Biochemist: The target is an Impact N-terminal domain-containing protein from Mesangiospermae, possibly just one domain of it, and the binder is a nanobody.

Target sequence: MVTASSSTNNAGAFTTIKERVTFEREIKKSRFIAIAGPISDERSAHSFLSEFRDPRATHNCWAYKVGDQYRSNDDGEPSSTAGKPIHSAIVSSGIDRVMVVVIRYFGGIKLGSGGLVRAYGGVAAECLKNAPTCLVKSKVRDYLLGIFVAYSTNFICILRKMFCMLWRIFYFFAFYCAIH

Starting design: EVQLVESGGGVVQPGRSLRLSCAASLFRLYLFYAHWVRQAPGKGLEWIGNIRNDGTTNYNPSLKSLVTISRDDSTNTLYLQMNSLRAEDTAIYYCARSTRSVSDYSDYLSYITSWGKGTLVTVSS

How does the nanobody sit?

Structural biologist: All structures and outcomes here are computed predictions, with nothing measured. Numbering runs sequentially along each chain, without an antibody scheme.

In the binder's CDR1, Leu31 rests on the target's hydrophobic Ile35, Phe52 and Ile103, while Tyr30 lies against target Phe52 and Tyr33 against target Arg20. Asn53 of CDR2 also reaches that arginine. In CDR3, Arg97 and Arg100 form salt bridges with target Glu24 and Glu19 respectively, and Thr99 pairs its backbone with that of target Thr22.

Biochemist: With that as the parent sequence, what does the binder substitution Tyr30 to Asn do?

Structural biologist: Predicted affinity falls. Tyrosine packs against target Phe52 and hydrogen-bonds to the backbone of target Arg53, whereas the variant has no reliable pose. Asparagine is probably too short to do both jobs.

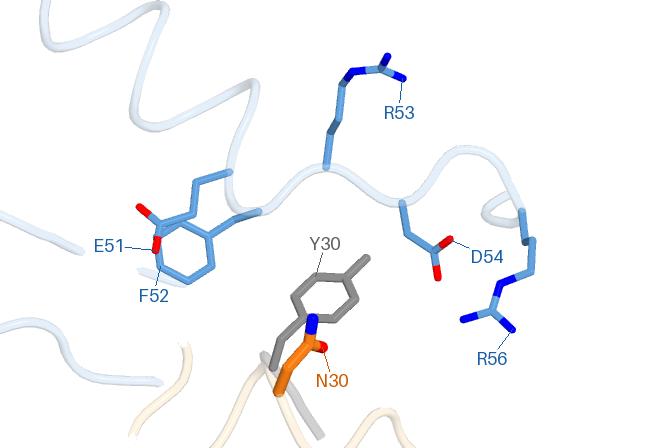
Binder Tyr30 to Asn, with the old side chain gray, the new one orange, and target residues including Phe52 and Arg53 blue. Throughout, dashed lines are the polar contacts of just the one model drawn; a bond that most other predictions lack is treated as absent in the text.

Biochemist: What about Leu31 to Ile?

Structural biologist: Predicted affinity is essentially unchanged. Isoleucine keeps target Ile35 and Phe52, trades target Ile103 for Ile33, and moves its backbone hydrogen bond from target Thr22 to Arg20. One hydrophobic arrangement seems to replace a comparable one, and the parent sequence keeps leucine.

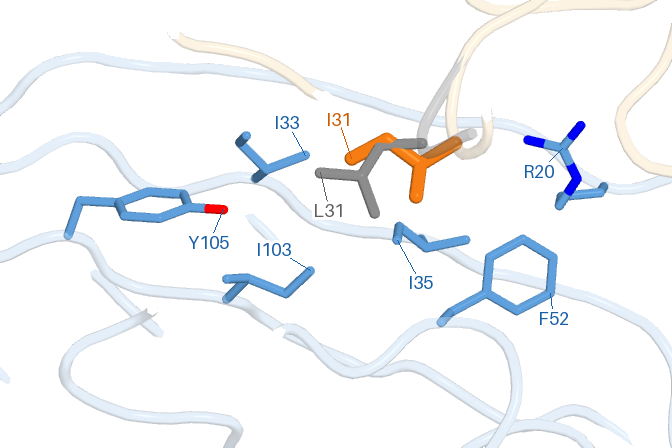
Binder Leu31 to Ile, beside target Ile33, Ile35, Phe52 and Ile103.

Biochemist: And Tyr33 to Asn?

Structural biologist: The modelled interaction gets much weaker. Tyrosine lies along target Arg20 and hydrogen-bonds to its backbone; with asparagine, the binder cannot be placed with confidence. A small amide presumably cannot replace the broad face of the ring.

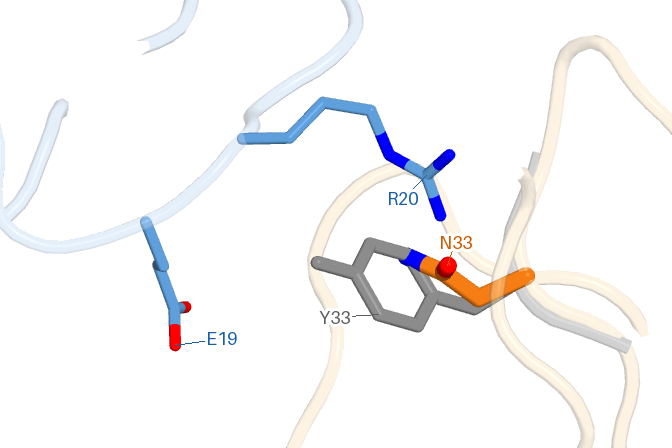
Binder Tyr33 to Asn, overlaid on the parent's pose beside target Glu19 and Arg20.

Biochemist: How does Tyr30 to Ala fare?

Structural biologist: Predicted affinity decreases sharply. A methyl group offers neither the ring that covers target Phe52 nor a hydrogen-bonding group for target Arg53, and no dependable pose emerges. The loss exceeds that with asparagine, perhaps because even less side chain remains.

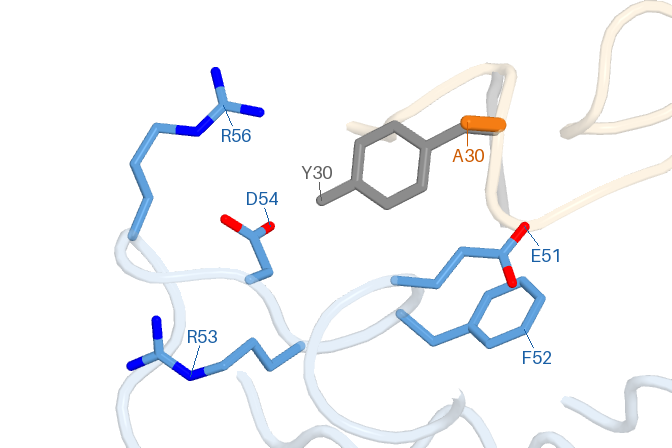
Binder Tyr30 to Ala, near target Glu51, Phe52 and Arg53.

Biochemist: What happens with Ser101 to Arg, in CDR3?

Structural biologist: Predicted affinity falls steeply. Serine only grazes target Glu19, and the variant's placement is uncertain, so the contacts do not explain it. A nearby acidic residue is no guarantee that arginine will suit.

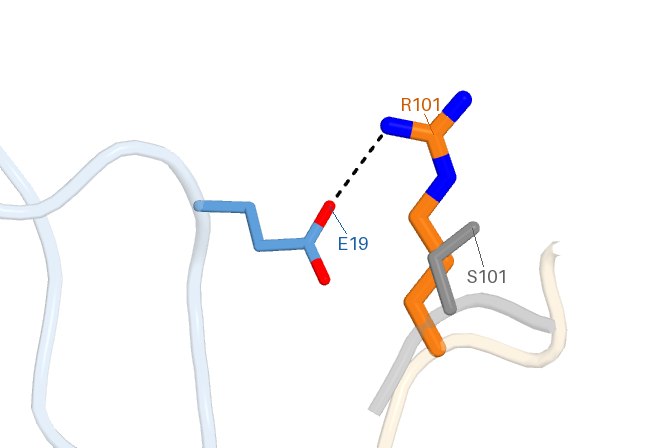
Binder Ser101 to Arg, beside target Glu19.

Biochemist: And Tyr30 to Leu?

Structural biologist: The modelled interaction gets weaker, and no convincing pose remains. Leucine is hydrophobic but lacks tyrosine's flat ring and hydroxyl, which suggests that the site at target Phe52 and Arg53 needs more than greasy bulk.

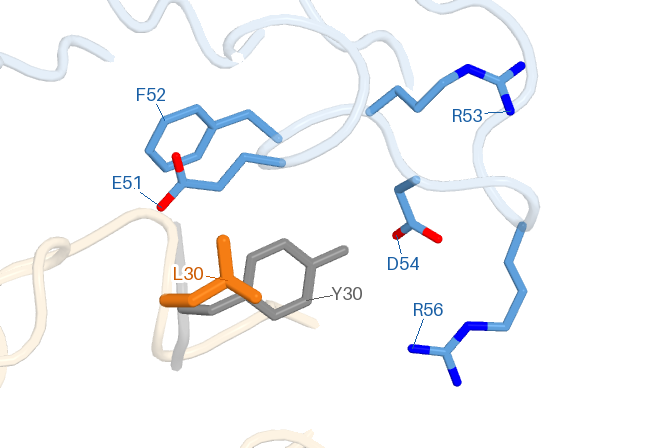
Binder Tyr30 to Leu, near target Glu51, Phe52 and Arg53.

Biochemist: What does the trial of Tyr33 to Ser give?

Structural biologist: Predicted affinity decreases. Serine keeps a hydroxyl but probably lacks the reach and surface that tyrosine brings to target Arg20. With its pose unresolved, contacts cannot say why it costs less than asparagine.

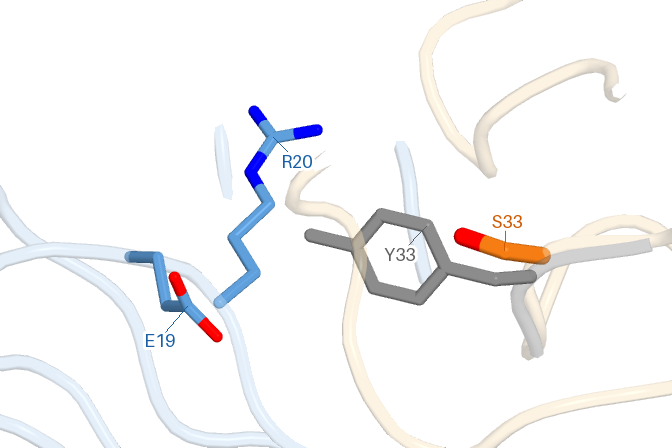
Binder Tyr33 to Ser, beside target Glu19 and Arg20.

Biochemist: How about Arg100 to Gly?

Structural biologist: There is a large fall in predicted affinity. Besides pairing with target Glu19, the arginine rests on target Val21 and Pro132 and hydrogen-bonds to the backbone of target Asn130. The variant has no trustworthy pose. Glycine removes charge and packing together and may loosen the loop, so this trial cannot separate those effects.

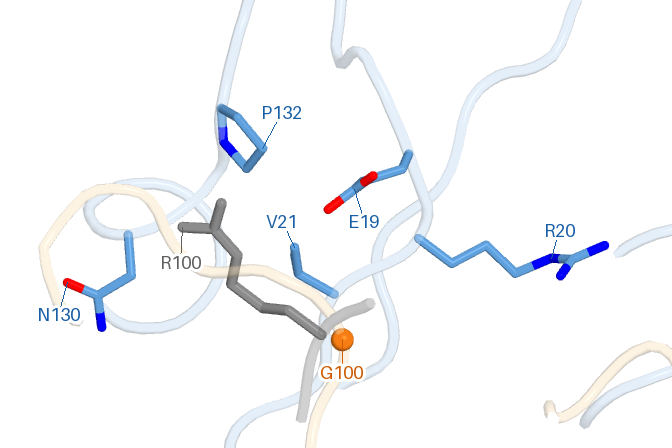
Binder Arg100 to Gly, with target Glu19, Val21, Asn130 and Pro132.

Biochemist: And Arg52 to Asn, in CDR2?

Structural biologist: Predicted affinity rises. The binder's arginine has no steady partner, while asparagine lightly brushes target Arg20. The benefit may come from removing a long, positive side chain near a positive target residue. Asn52 joins the parent sequence.

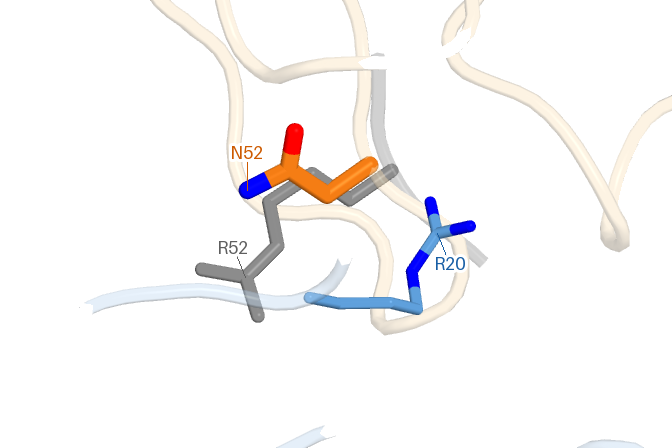
Binder Arg52 to Asn, beside target Arg20.

Biochemist: On that parent, what does Leu31 to Phe do?

Structural biologist: The modelled interaction gets stronger. In this background leucine contacts target Phe52 and Ile103. Phenylalanine keeps both, adds target Ile33 and Ile35, and preserves the backbone hydrogen bonds to target Arg20 and Thr22. The larger ring appears to fill the hydrophobic patch between the target's strands and helix more completely. Nearby, binder Tyr30 switches its hydrogen bond from target Arg53 to Glu51. Phe31 is carried forward.

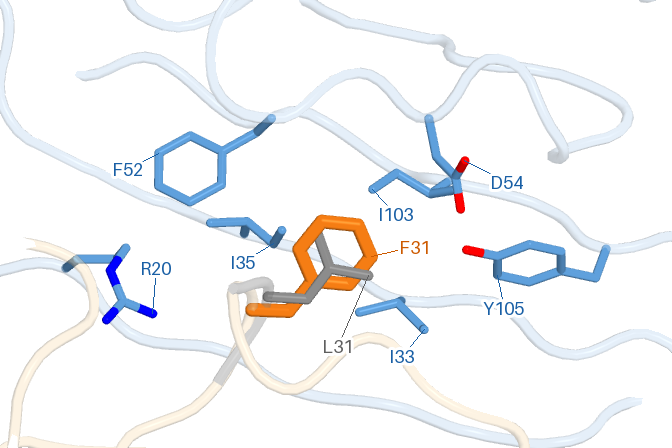
Binder Leu31 to Phe, among target Ile33, Ile35, Phe52 and Ile103.

Biochemist: What about Asn52 to Lys?

Structural biologist: Predicted affinity falls. In the current parent, asparagine hydrogen-bonds to target Arg20, whereas lysine finds no lasting contact. Both lysine and arginine trail asparagine here, consistent with a long cation being unwelcome beside that target arginine.

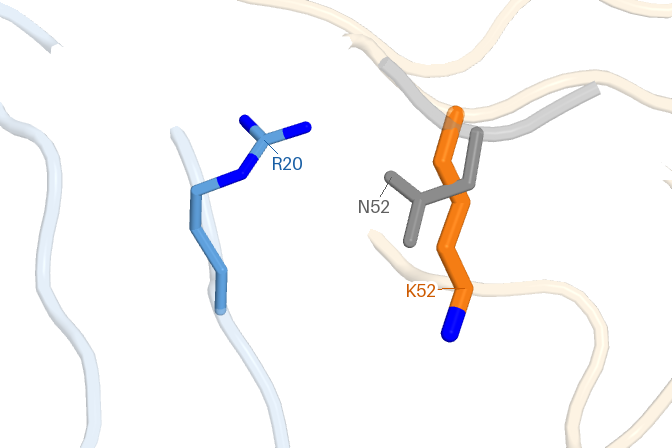
Binder Asn52 to Lys, beside target Arg20.

Biochemist: And Thr99 to Gly?

Structural biologist: Predicted affinity increases. The backbone hydrogen bond with target Thr22 survives, while threonine's packing against it disappears, so contacts alone do not account for the gain. Glycine may let the loop settle more easily against the target strand. Gly99 enters the parent sequence.

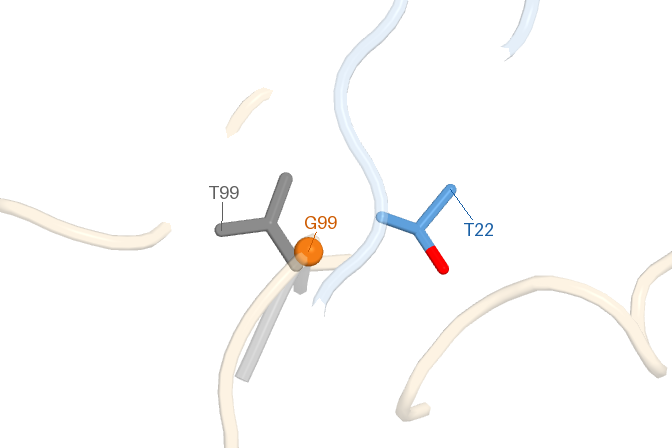
Binder Thr99 to Gly, beside target Thr22.

Biochemist: How does Phe31 to Lys fare?

Structural biologist: The modelled interaction becomes far weaker. Phenylalanine sits among target Ile33, Ile35, Phe52 and Ile103, and the lysine variant has no well-defined pose. Burying a charge among those nonpolar side chains would probably be costly.

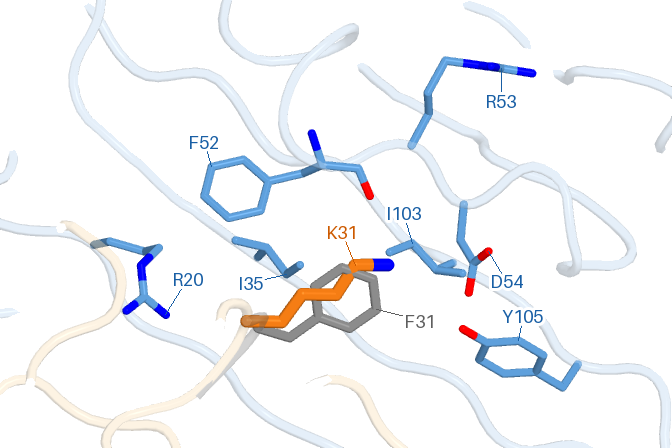
Binder Phe31 to Lys, overlaid on the parent's pose near target Ile35, Phe52 and Ile103.

Biochemist: What happens with Arg100 to Ile?

Structural biologist: Predicted affinity holds about level. Isoleucine keeps contact with target Val21 but gives up target Pro132 and the hydrogen bond to target Asn130. This parent already lacks the salt bridge to target Glu19. Set beside the glycine trial, that suggests nonpolar bulk matters more than charge, though the backgrounds differ. Arg100 stays.

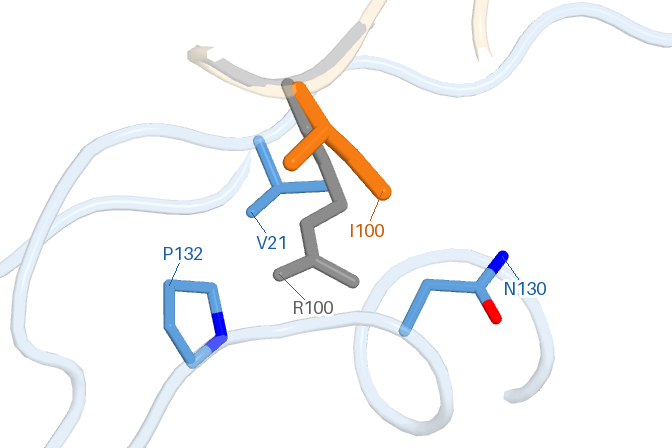
Binder Arg100 to Ile, with target Val21, Asn130 and Pro132.

Biochemist: And Arg97 to Ser?

Structural biologist: Predicted affinity decreases greatly. Arginine forms a salt bridge with target Glu24, despite the like charge of target Arg31 nearby. Serine is short and neutral, and the binder's position becomes uncertain, so that ion pair looks like an important anchor.

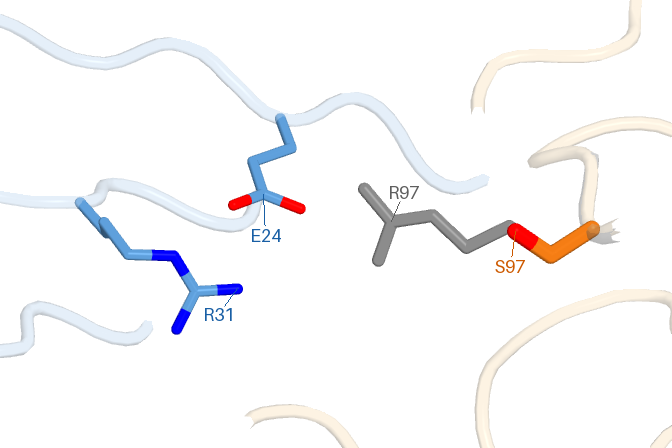
Binder Arg97 to Ser, overlaid on the parent's pose beside target Glu24 and Arg31.

Biochemist: What does Asn53 to Gly do?

Structural biologist: The modelled interaction weakens. Asparagine skims target Arg20, Glu51 and Phe52, and glycine skims only the first. Binder Asn52 also loses its hydrogen bond to target Arg20, and target Ile33 passes from binder Phe31 to Phe32. Asn53 may help hold the surrounding binder residues in position.

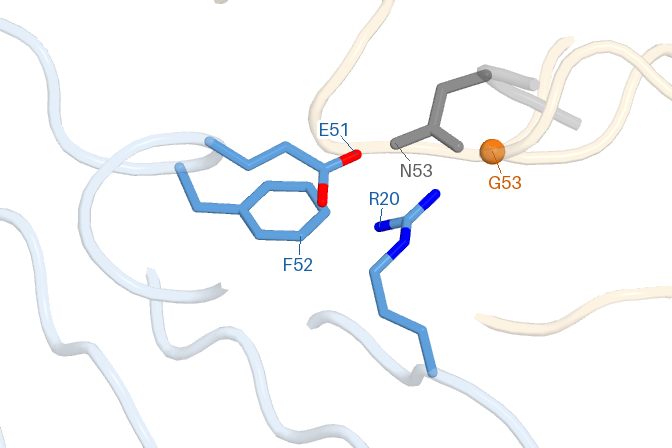
Binder Asn53 to Gly, near target Arg20, Glu51 and Phe52.

Biochemist: How about Gly99 to Ala?

Structural biologist: Predicted affinity falls. The backbone hydrogen bond with target Thr22 persists, and binder Arg100 even regains its salt bridge to target Glu19, so the contacts leave this unexplained. Since alanine and threonine both trail glycine, the position may favor minimal bulk or a backbone shape that glycine adopts readily.

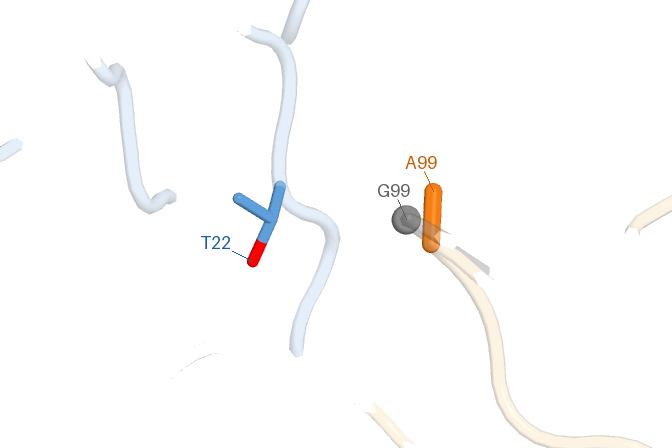
Binder Gly99 to Ala, beside target Thr22.

Biochemist: And Tyr33 to Glu?

Structural biologist: The modelled interaction gets much weaker. Tyrosine's packing and hydrogen bond with target Arg20 give way to a glancing contact, and binder Asn52 loses its bond to that arginine too. New contacts from binder Arg28 and Asn53 do not compensate. Opposite charge appears to be a poor replacement for the ring.

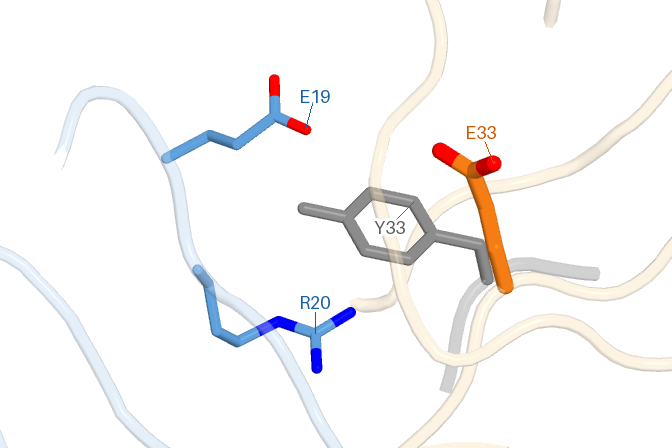
Binder Tyr33 to Glu, beside target Glu19 and Arg20.

Biochemist: Which design comes out best overall?

Structural biologist: The one combining Arg52 to Asn, Leu31 to Phe and Thr99 to Gly. Its predicted affinity is far higher than the starting design's, and its interface is modelled with confidence.

Final design: EVQLVESGGGVVQPGRSLRLSCAASLFRLYFFYAHWVRQAPGKGLEWIGNINNDGTTNYNPSLKSLVTISRDDSTNTLYLQMNSLRAEDTAIYYCARSGRSVSDYSDYLSYITSWGKGTLVTVSS

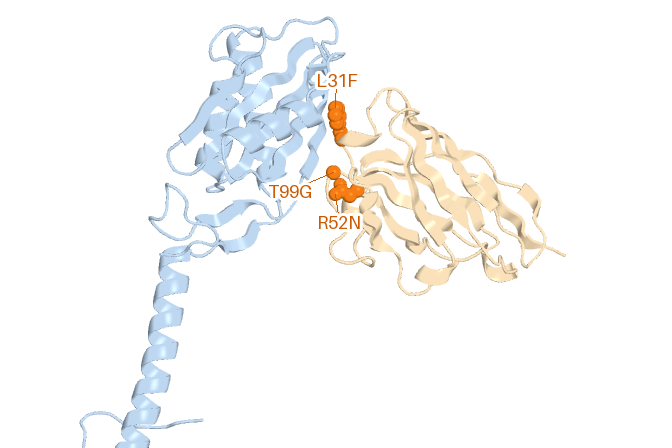
The whole final complex, with the target pale blue, the binder pale orange, and side chains that differ from the start as orange spheres.

Biochemist: So what does this target want from a binder?

Structural biologist: The predictions favor an aromatic CDR1: Phe31 in the patch formed by target Ile33, Ile35, Phe52 and Ile103, Tyr30 against target Glu51 and Phe52, and Tyr33 along target Arg20. In CDR2 they favor neutral, polar asparagines at 52 and 53. In CDR3 they favor Arg97 to pair with target Glu24, Gly99 for backbone pairing with target Thr22, and a side chain at 100, arginine or isoleucine, large enough to reach target Val21.

They argue against replacing the binder's Tyr30 or Tyr33 with smaller, nonaromatic residues, putting long positive side chains at binder positions 31, 52 or 101, adding bulk at 99, or stripping back the side chains at 53, 97 or 100.